# Designing a minibinder against a Bacteroidota ATPase

The target was an ATPase from Bacteroidota: MIKNQAIRILITGPESTGKSVICKLLSQHFKGAIVEEYARDYIAGLNRPYLEEDLLHIAQKQMHLEDEIKKAPLVFFDTDMTVIHIWSEEKFRHTHDWILQEMHQRTYDLYLLMDVDIPWQEDEQRENPLDRDRLLKLYQKSFEERNISYHLISGQTNTRLKNAIKIVEDFLNGIR

The starting binder was: SSEAKKDFFKNLFEFFGLSNEEVDRKIDEAVDEFEKTGDKDELYRRFEEIMKDDATDDQFELFREMFNSYLN

Here is the predicted structure of the unmutated complex.
């Protein structure tokens, strides 16, 4: 029985690291499908602070968007359940069991984690530049506890994109 | 599609920090002309003109790689 499985490449990391733009450029460069992050638009549209139930909704919608991808041989994912887990634990000290189950069940073939060595932009994380460093450590801790190998993508603007392209290119060439 | 090409090149110029309303218009025009003629060399030349005074050598090199990969 031969399974025709998509190659699944995750791009994740703290805000203001170029994560979403790099994910989009990678998908275009390698001619893959993309699953974009749902949370940003959902939270931007709220007229109130988000609640734990909002995180469950976001998680469910994000997983639905992942499941809608049909017959694509290569898919780039702009974030996963890891960030939802981190947000839920940080704000509510609790994470819905469904989110935890999905975080552990969903796997990707390649994990790219965006470093925070890009300058902080005041309009995105005013008054809390250390929060990005802390979030990065929480990502790393989560992946390491789950025995997930990942690539930390560092460098400024064009170097960062070149590094991401190289890693994806080497990975795709290596699975032949 | 024409829209997909415009989106890709606008994203790339924005990533390089070279985007503005005039650059976006030039990208639109260059892609529209390419859709009529199929002339990849002219498309590249137009993008090169946009970049020539503002882009670094590394940005030119990366742009060329991504341009060739995307259109092939």
């Amino acid at each position: 029985m031969i399974k025709n499985q998509a190659i699944r490449i995750l791009i994740t990391g703290p805000e203001s690291t170029g994560k979403s733009v790099i994910c989009k450029l990678l998908s275009q460069h390698f001619k893959g499908a993309i699953v974009e992050e749902y949370a940003r638009d959902y939270i931007a549209g709220l007229n109130r602070p988000y609640l734990e139930e909002d995180l469950l909704h976001i998680a469910q919608k994000q997983m639905h968007l992942e499941d809608e991808i049909k017959k694509a041989p290569l898919v780039f994912f702009d974030t996963d359940m890891t960030v939802i887990h981190i947000w839920s634990e940080e704000k509510f000290r609790h994470t819905h069991d469904w989110i935890l189950q999905e975080m552990h069940q969903r796997t990707y073939d390649l994990y790219l984690l965006m470093d925070v060595d890009i300058p902080w932009q005041e309009d995105e994380q005013r008054e809390n530049p250390l929060d990005r460093d802390r979030l990065l450590k929480l990502y790393q801790k989560s992946f390491e506890e789950r025995n997930i190998s990942y690539h930390l993508i560092s460098g400024q603007t064009n170097t960062r994109l070149k590094n991401a392209i190289k890693i994806v290119e080497d990975f795709l060439n290596g699975i032949r | 599609s024409s829209e997909a090409k415009k989106d890709f090149f606008k994203n790339l110029f924005e990533f390089f920090g070279l985007s503005n309303e005039e650059v976006d218009r030039k990208i639109d025009e260059a892609v529209d002309e390419f859709e009529k003629t199929g002339d990849k060399d002219e498309l590249y030349r137009r993008f090169e003109e946009i970049m020539k005074d503002d882009a670094t050598d590394d940005q030119f090199e990366l742009f060329r790689e991504m341009f060739n990969s995307y259109l092939n």

All structures and all statements about binding here came from computation, not from experiment.

## Helix 1 at target L25

The first design made the swap L12Q in binder helix 1, where leucine had rested against target L25. Predicted affinity was far lower, and the binder could no longer be placed with confidence. A polar amide probably made a poor partner for the target's hydrophobic side chain. The starting binder remained the reference, the best design so far and the basis for the next.

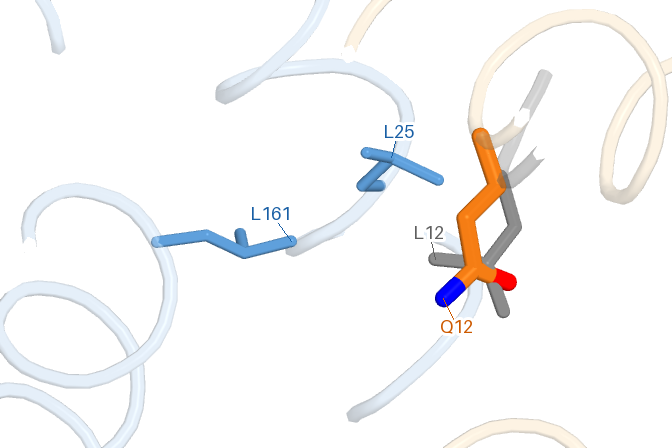
L12Q beside target L25 and L161, with the old side chain in gray, the new one in orange and target residues in blue. The close-ups each come from a single predicted structure, whose polar contacts are dashed; the text counts only contacts that most of the models share.

## Helix 4 and the surrounding positions

Design 2 combined S19R, at a loop position with no lasting target contact, and Y70F in helix 4. Y70 had lain against target Q28 and formed a backbone hydrogen bond with target K31. The modelled interface improved, making this the reference. Neither new residue held a steady contact, but binder E65 gained a salt bridge to target K162, while binder D7 lost its hydrogen bond to Q28. The benefit may have been indirect and could not be assigned to either swap.

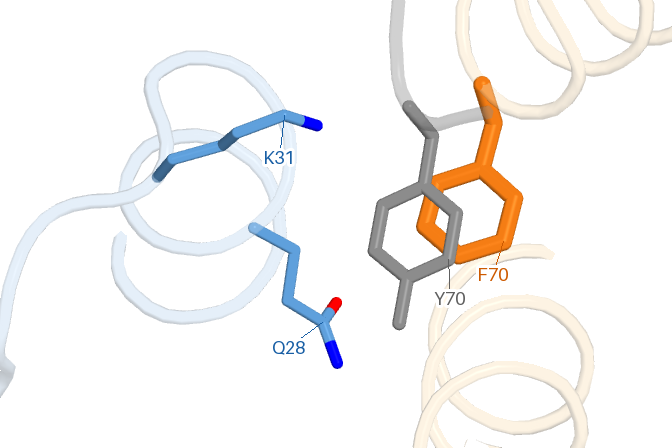
Y70F with target Q28 and K31.

Design 3 introduced E65Y, replacing the helix 4 glutamate that paired with target K162. It was expected to be a stronger binder and became the reference. Y65 lay against target H29, suggesting that contact between the two rings was worth more than a salt bridge competing with water.

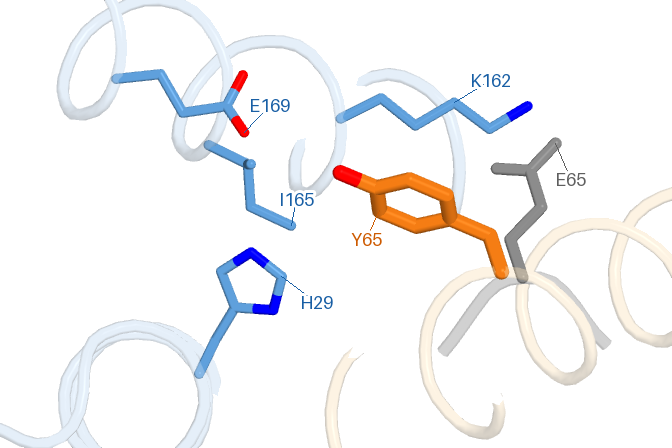
E65Y with target H29, K162, I165 and E169.

Design 4 changed two aromatic residues, through F8W in helix 1 and Y65A in helix 4. F8 had contacted target L25 and Q28, and Y65 had contacted target H29. The modelled interface deteriorated sharply, and no reliable binding arrangement emerged. Tryptophan may have been too bulky, alanine too small to reach H29, or both. Neither swap was kept.

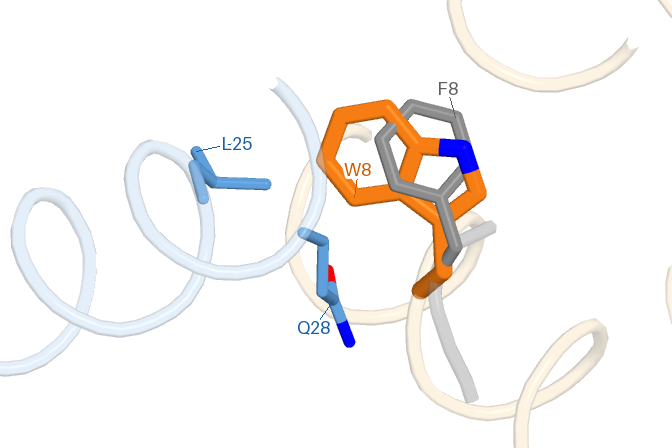
F8W with target L25 and Q28.

Design 5 made the swap Q59D in helix 4, where glutamine had only grazed target N158. Predicted affinity was higher, and this became the reference. D59 formed a hydrogen bond to N158, plausibly because its shorter, charged side chain presented a well-placed acceptor to the target's amide.

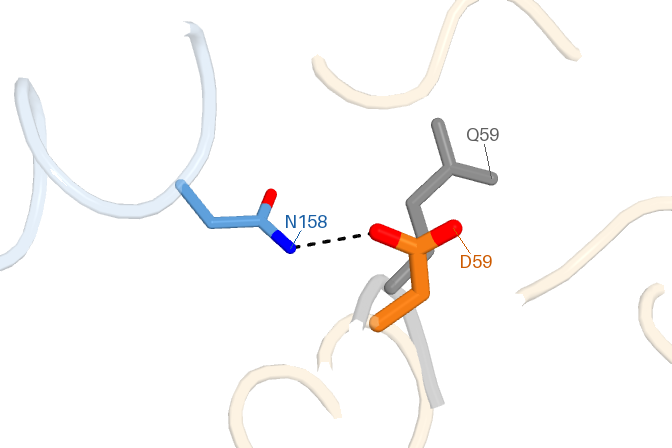
Q59D with target N158.

Design 6 tested M66L in helix 4, where methionine had nestled against target H29 and I165. Predicted affinity was essentially unchanged, so the reference stood. L66 kept the contact with H29 but not with I165, which suggested that reaching I165 from here added little.

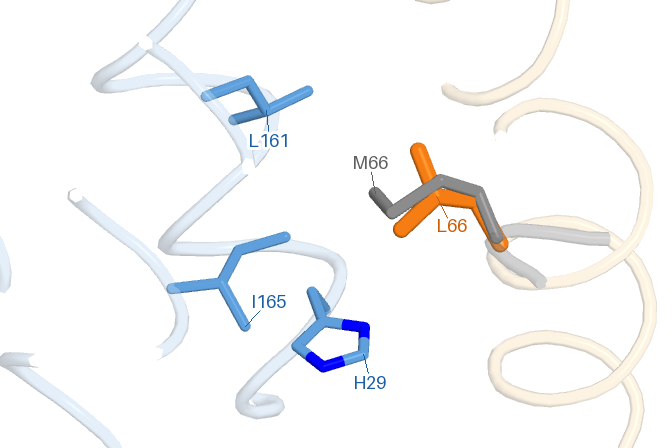
M66L with target H29, L161 and I165.

Design 7 paired R46A in helix 3 with F60M in helix 4. Neither original residue had consistently touched the target. The modelled interface was about as good as before, and the swaps were not retained. The replacements also made no steady contact, which probably explained the lack of effect.

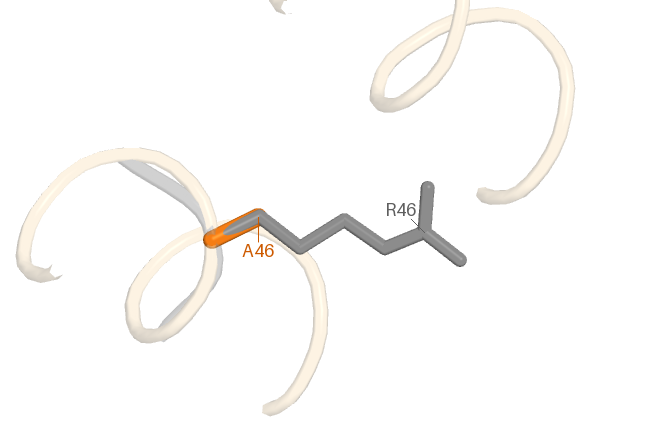
R46A, with no target residue near enough to draw.

Design 8 carried D59N and R64E, both in helix 4. D59 had hydrogen-bonded to target N158, whereas R64 had no regular partner on the target. The pair was predicted to diminish binding and was dropped. N59 still bonded to N158, and binder D58 gained a contact with it, so the contacts did not explain the decline. The altered charge at either position could have been responsible.

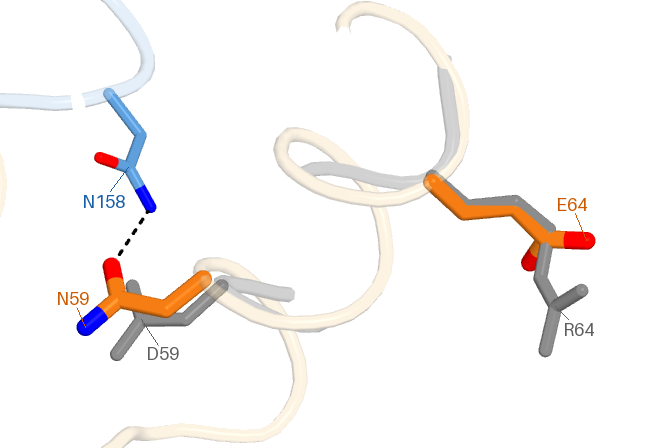
D59N and R64E with target N158.

## The two contact helices and the chain ends

Design 9 placed N11D in helix 1. The asparagine had leaned on target K24 and L25 and hydrogen-bonded to target Q28. This was expected to be a far weaker binder, and the reference kept N11. The binder docked differently, with D11 forming a salt bridge to target R40. Aspartate is charged and lacks asparagine's side-chain hydrogen bond donor, so it probably suited the original site poorly.

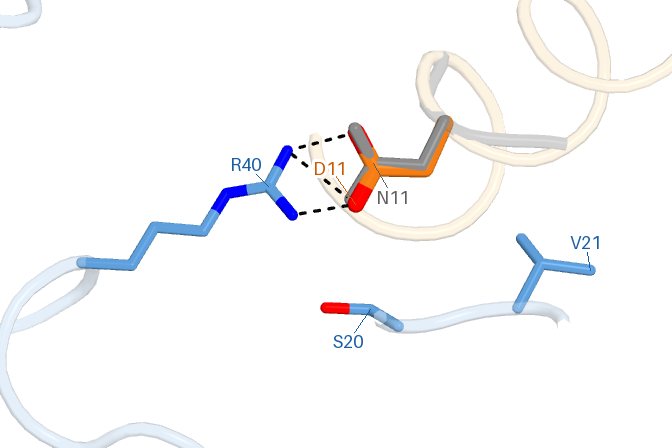
N11D with target S20, V21 and R40, the old binder superimposed on the new pose.

Design 10 changed the binder's C-terminal residue, which had no persistent target contact, through N72Q. Predicted affinity stayed about level, leaving the reference in place. Q72 was similarly unengaged, so the longer amide apparently offered nothing.

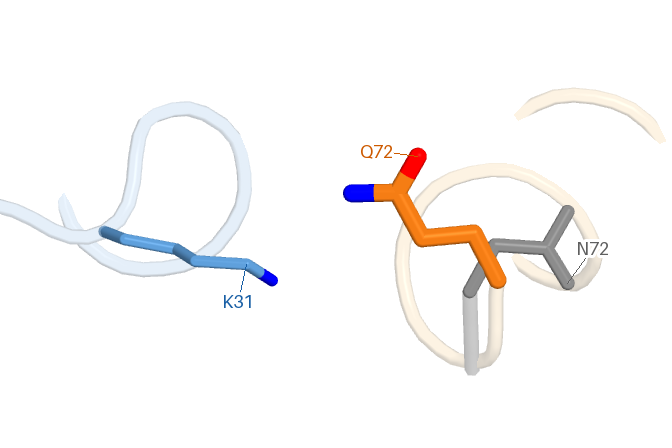
N72Q with target K31.

Design 11 made the swap S2A at the start of helix 1, where serine had not engaged the target. It was expected to bind about as well as the reference and was not adopted. Alanine found no partner either, consistent with a position outside the interface.

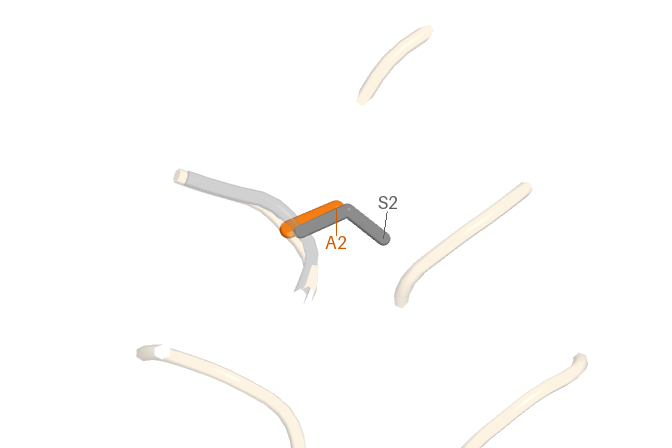
S2A, with no target residue close enough to show.

Design 12 restored tyrosine in helix 4 through F70Y, where phenylalanine had merely brushed target Q28 and K31. The modelled interface held steady, and the reference kept F70. Y70 touched the same residues just as lightly, so the hydroxyl seemed unimportant in this background.

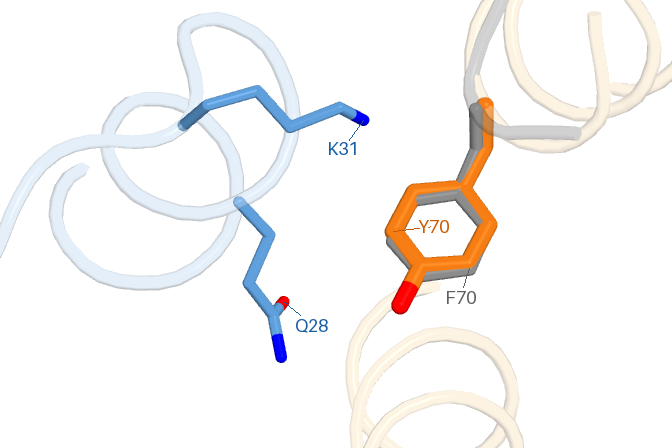
F70Y with target Q28 and K31.

Design 13 combined D57E and M66L in helix 4. D57 had lacked a stable target contact, while M66 had touched target H29 and I165. Predicted affinity was about the same, and neither swap was carried forward. E57 stayed unengaged and L66 retained only H29, again suggesting that leucine was an adequate substitute.

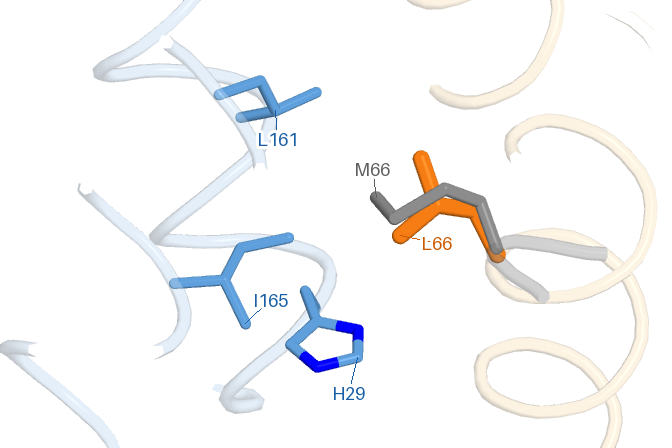
M66L with target H29, L161 and I165.

## Helix 1 at target Q28

Design 14 introduced D7G, replacing an aspartate that hydrogen-bonded to target Q28 in the reference. The swap was expected to reduce affinity greatly and was discarded. G7 scarcely reached Q28. Because design 2 had improved despite losing this bond, glycine's tendency to destabilize helices may also have contributed.

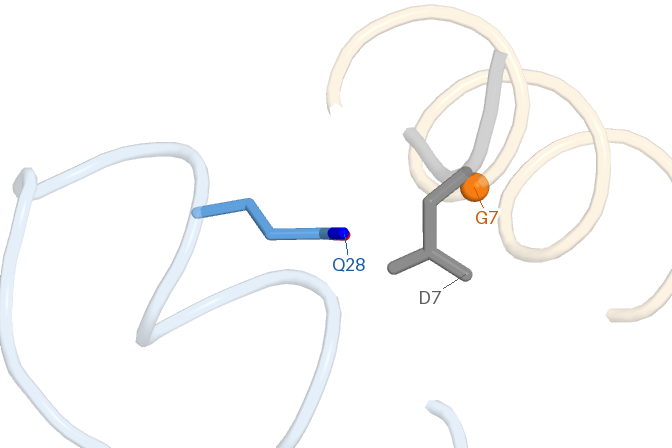
D7G with target Q28.

Design 15 tested N11F at the asparagine that contacted target K24 and L25 and hydrogen-bonded to target Q28. Predicted affinity was far lower, and the reference was retained. The binder had no dependable placement on the target. A large ring could not supply the hydrogen bond and may have crowded the site. Together with N11D, this pointed to a preference for a small, neutral amide.

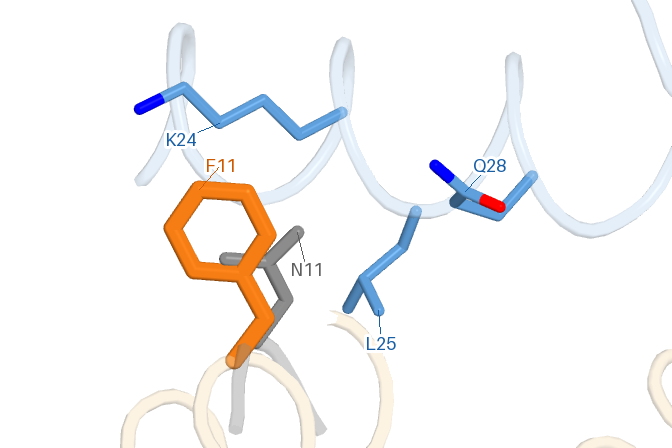
N11F with target K24, L25 and Q28.

## The whole interface

The best binder overall was design 5: SSEAKKDFFKNLFEFFGLRNEEVDRKIDEAVDEFEKTGDKDELYRRFEEIMKDDATDDDFELFRYMFNSFLN

It carried S19R, Q59D, E65Y and Y70F. Its interface was modelled with confidence, and its predicted affinity was far higher than that of the starting binder.

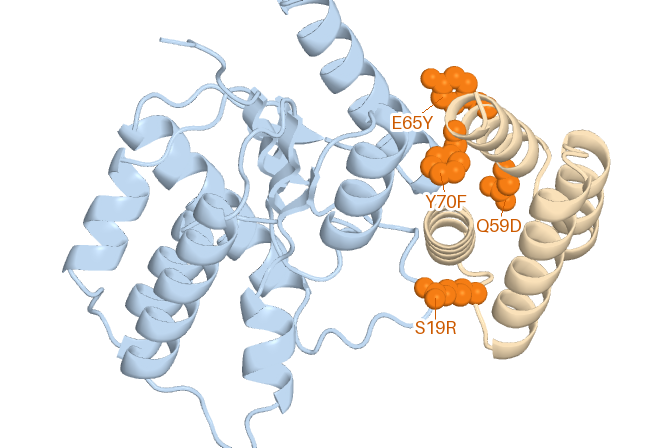
The final complex, with the target in pale blue, the binder in pale orange and side chains that differ from the start as orange spheres.

The predictions favored a binder that met the target with two helices. On helix 1, hydrophobic F8, L12 and F15 surrounded target L25, with F15 also reaching V21, I22, T157, N158 and L161. Beside them, binder D7 and N11 supplied short polar side chains that hydrogen-bonded to target Q28.

On helix 4, the predictions favored aspartate at 59 for target N158 and tyrosine at 65 for target H29. Methionine or leucine served at 66, and phenylalanine or tyrosine at 70. Binder D58 and L62 engaged target N158 and K162, and binder S69 bonded to target H29, although these three, like F15, were never varied.

The predictions most clearly disfavored disturbing the contact face of helix 1 with glycine at 7, aspartate or a bulky ring at 11, or a polar amide at 12. They also argued against F8W with Y65A, and D59N with R64E, each tested only as a pair.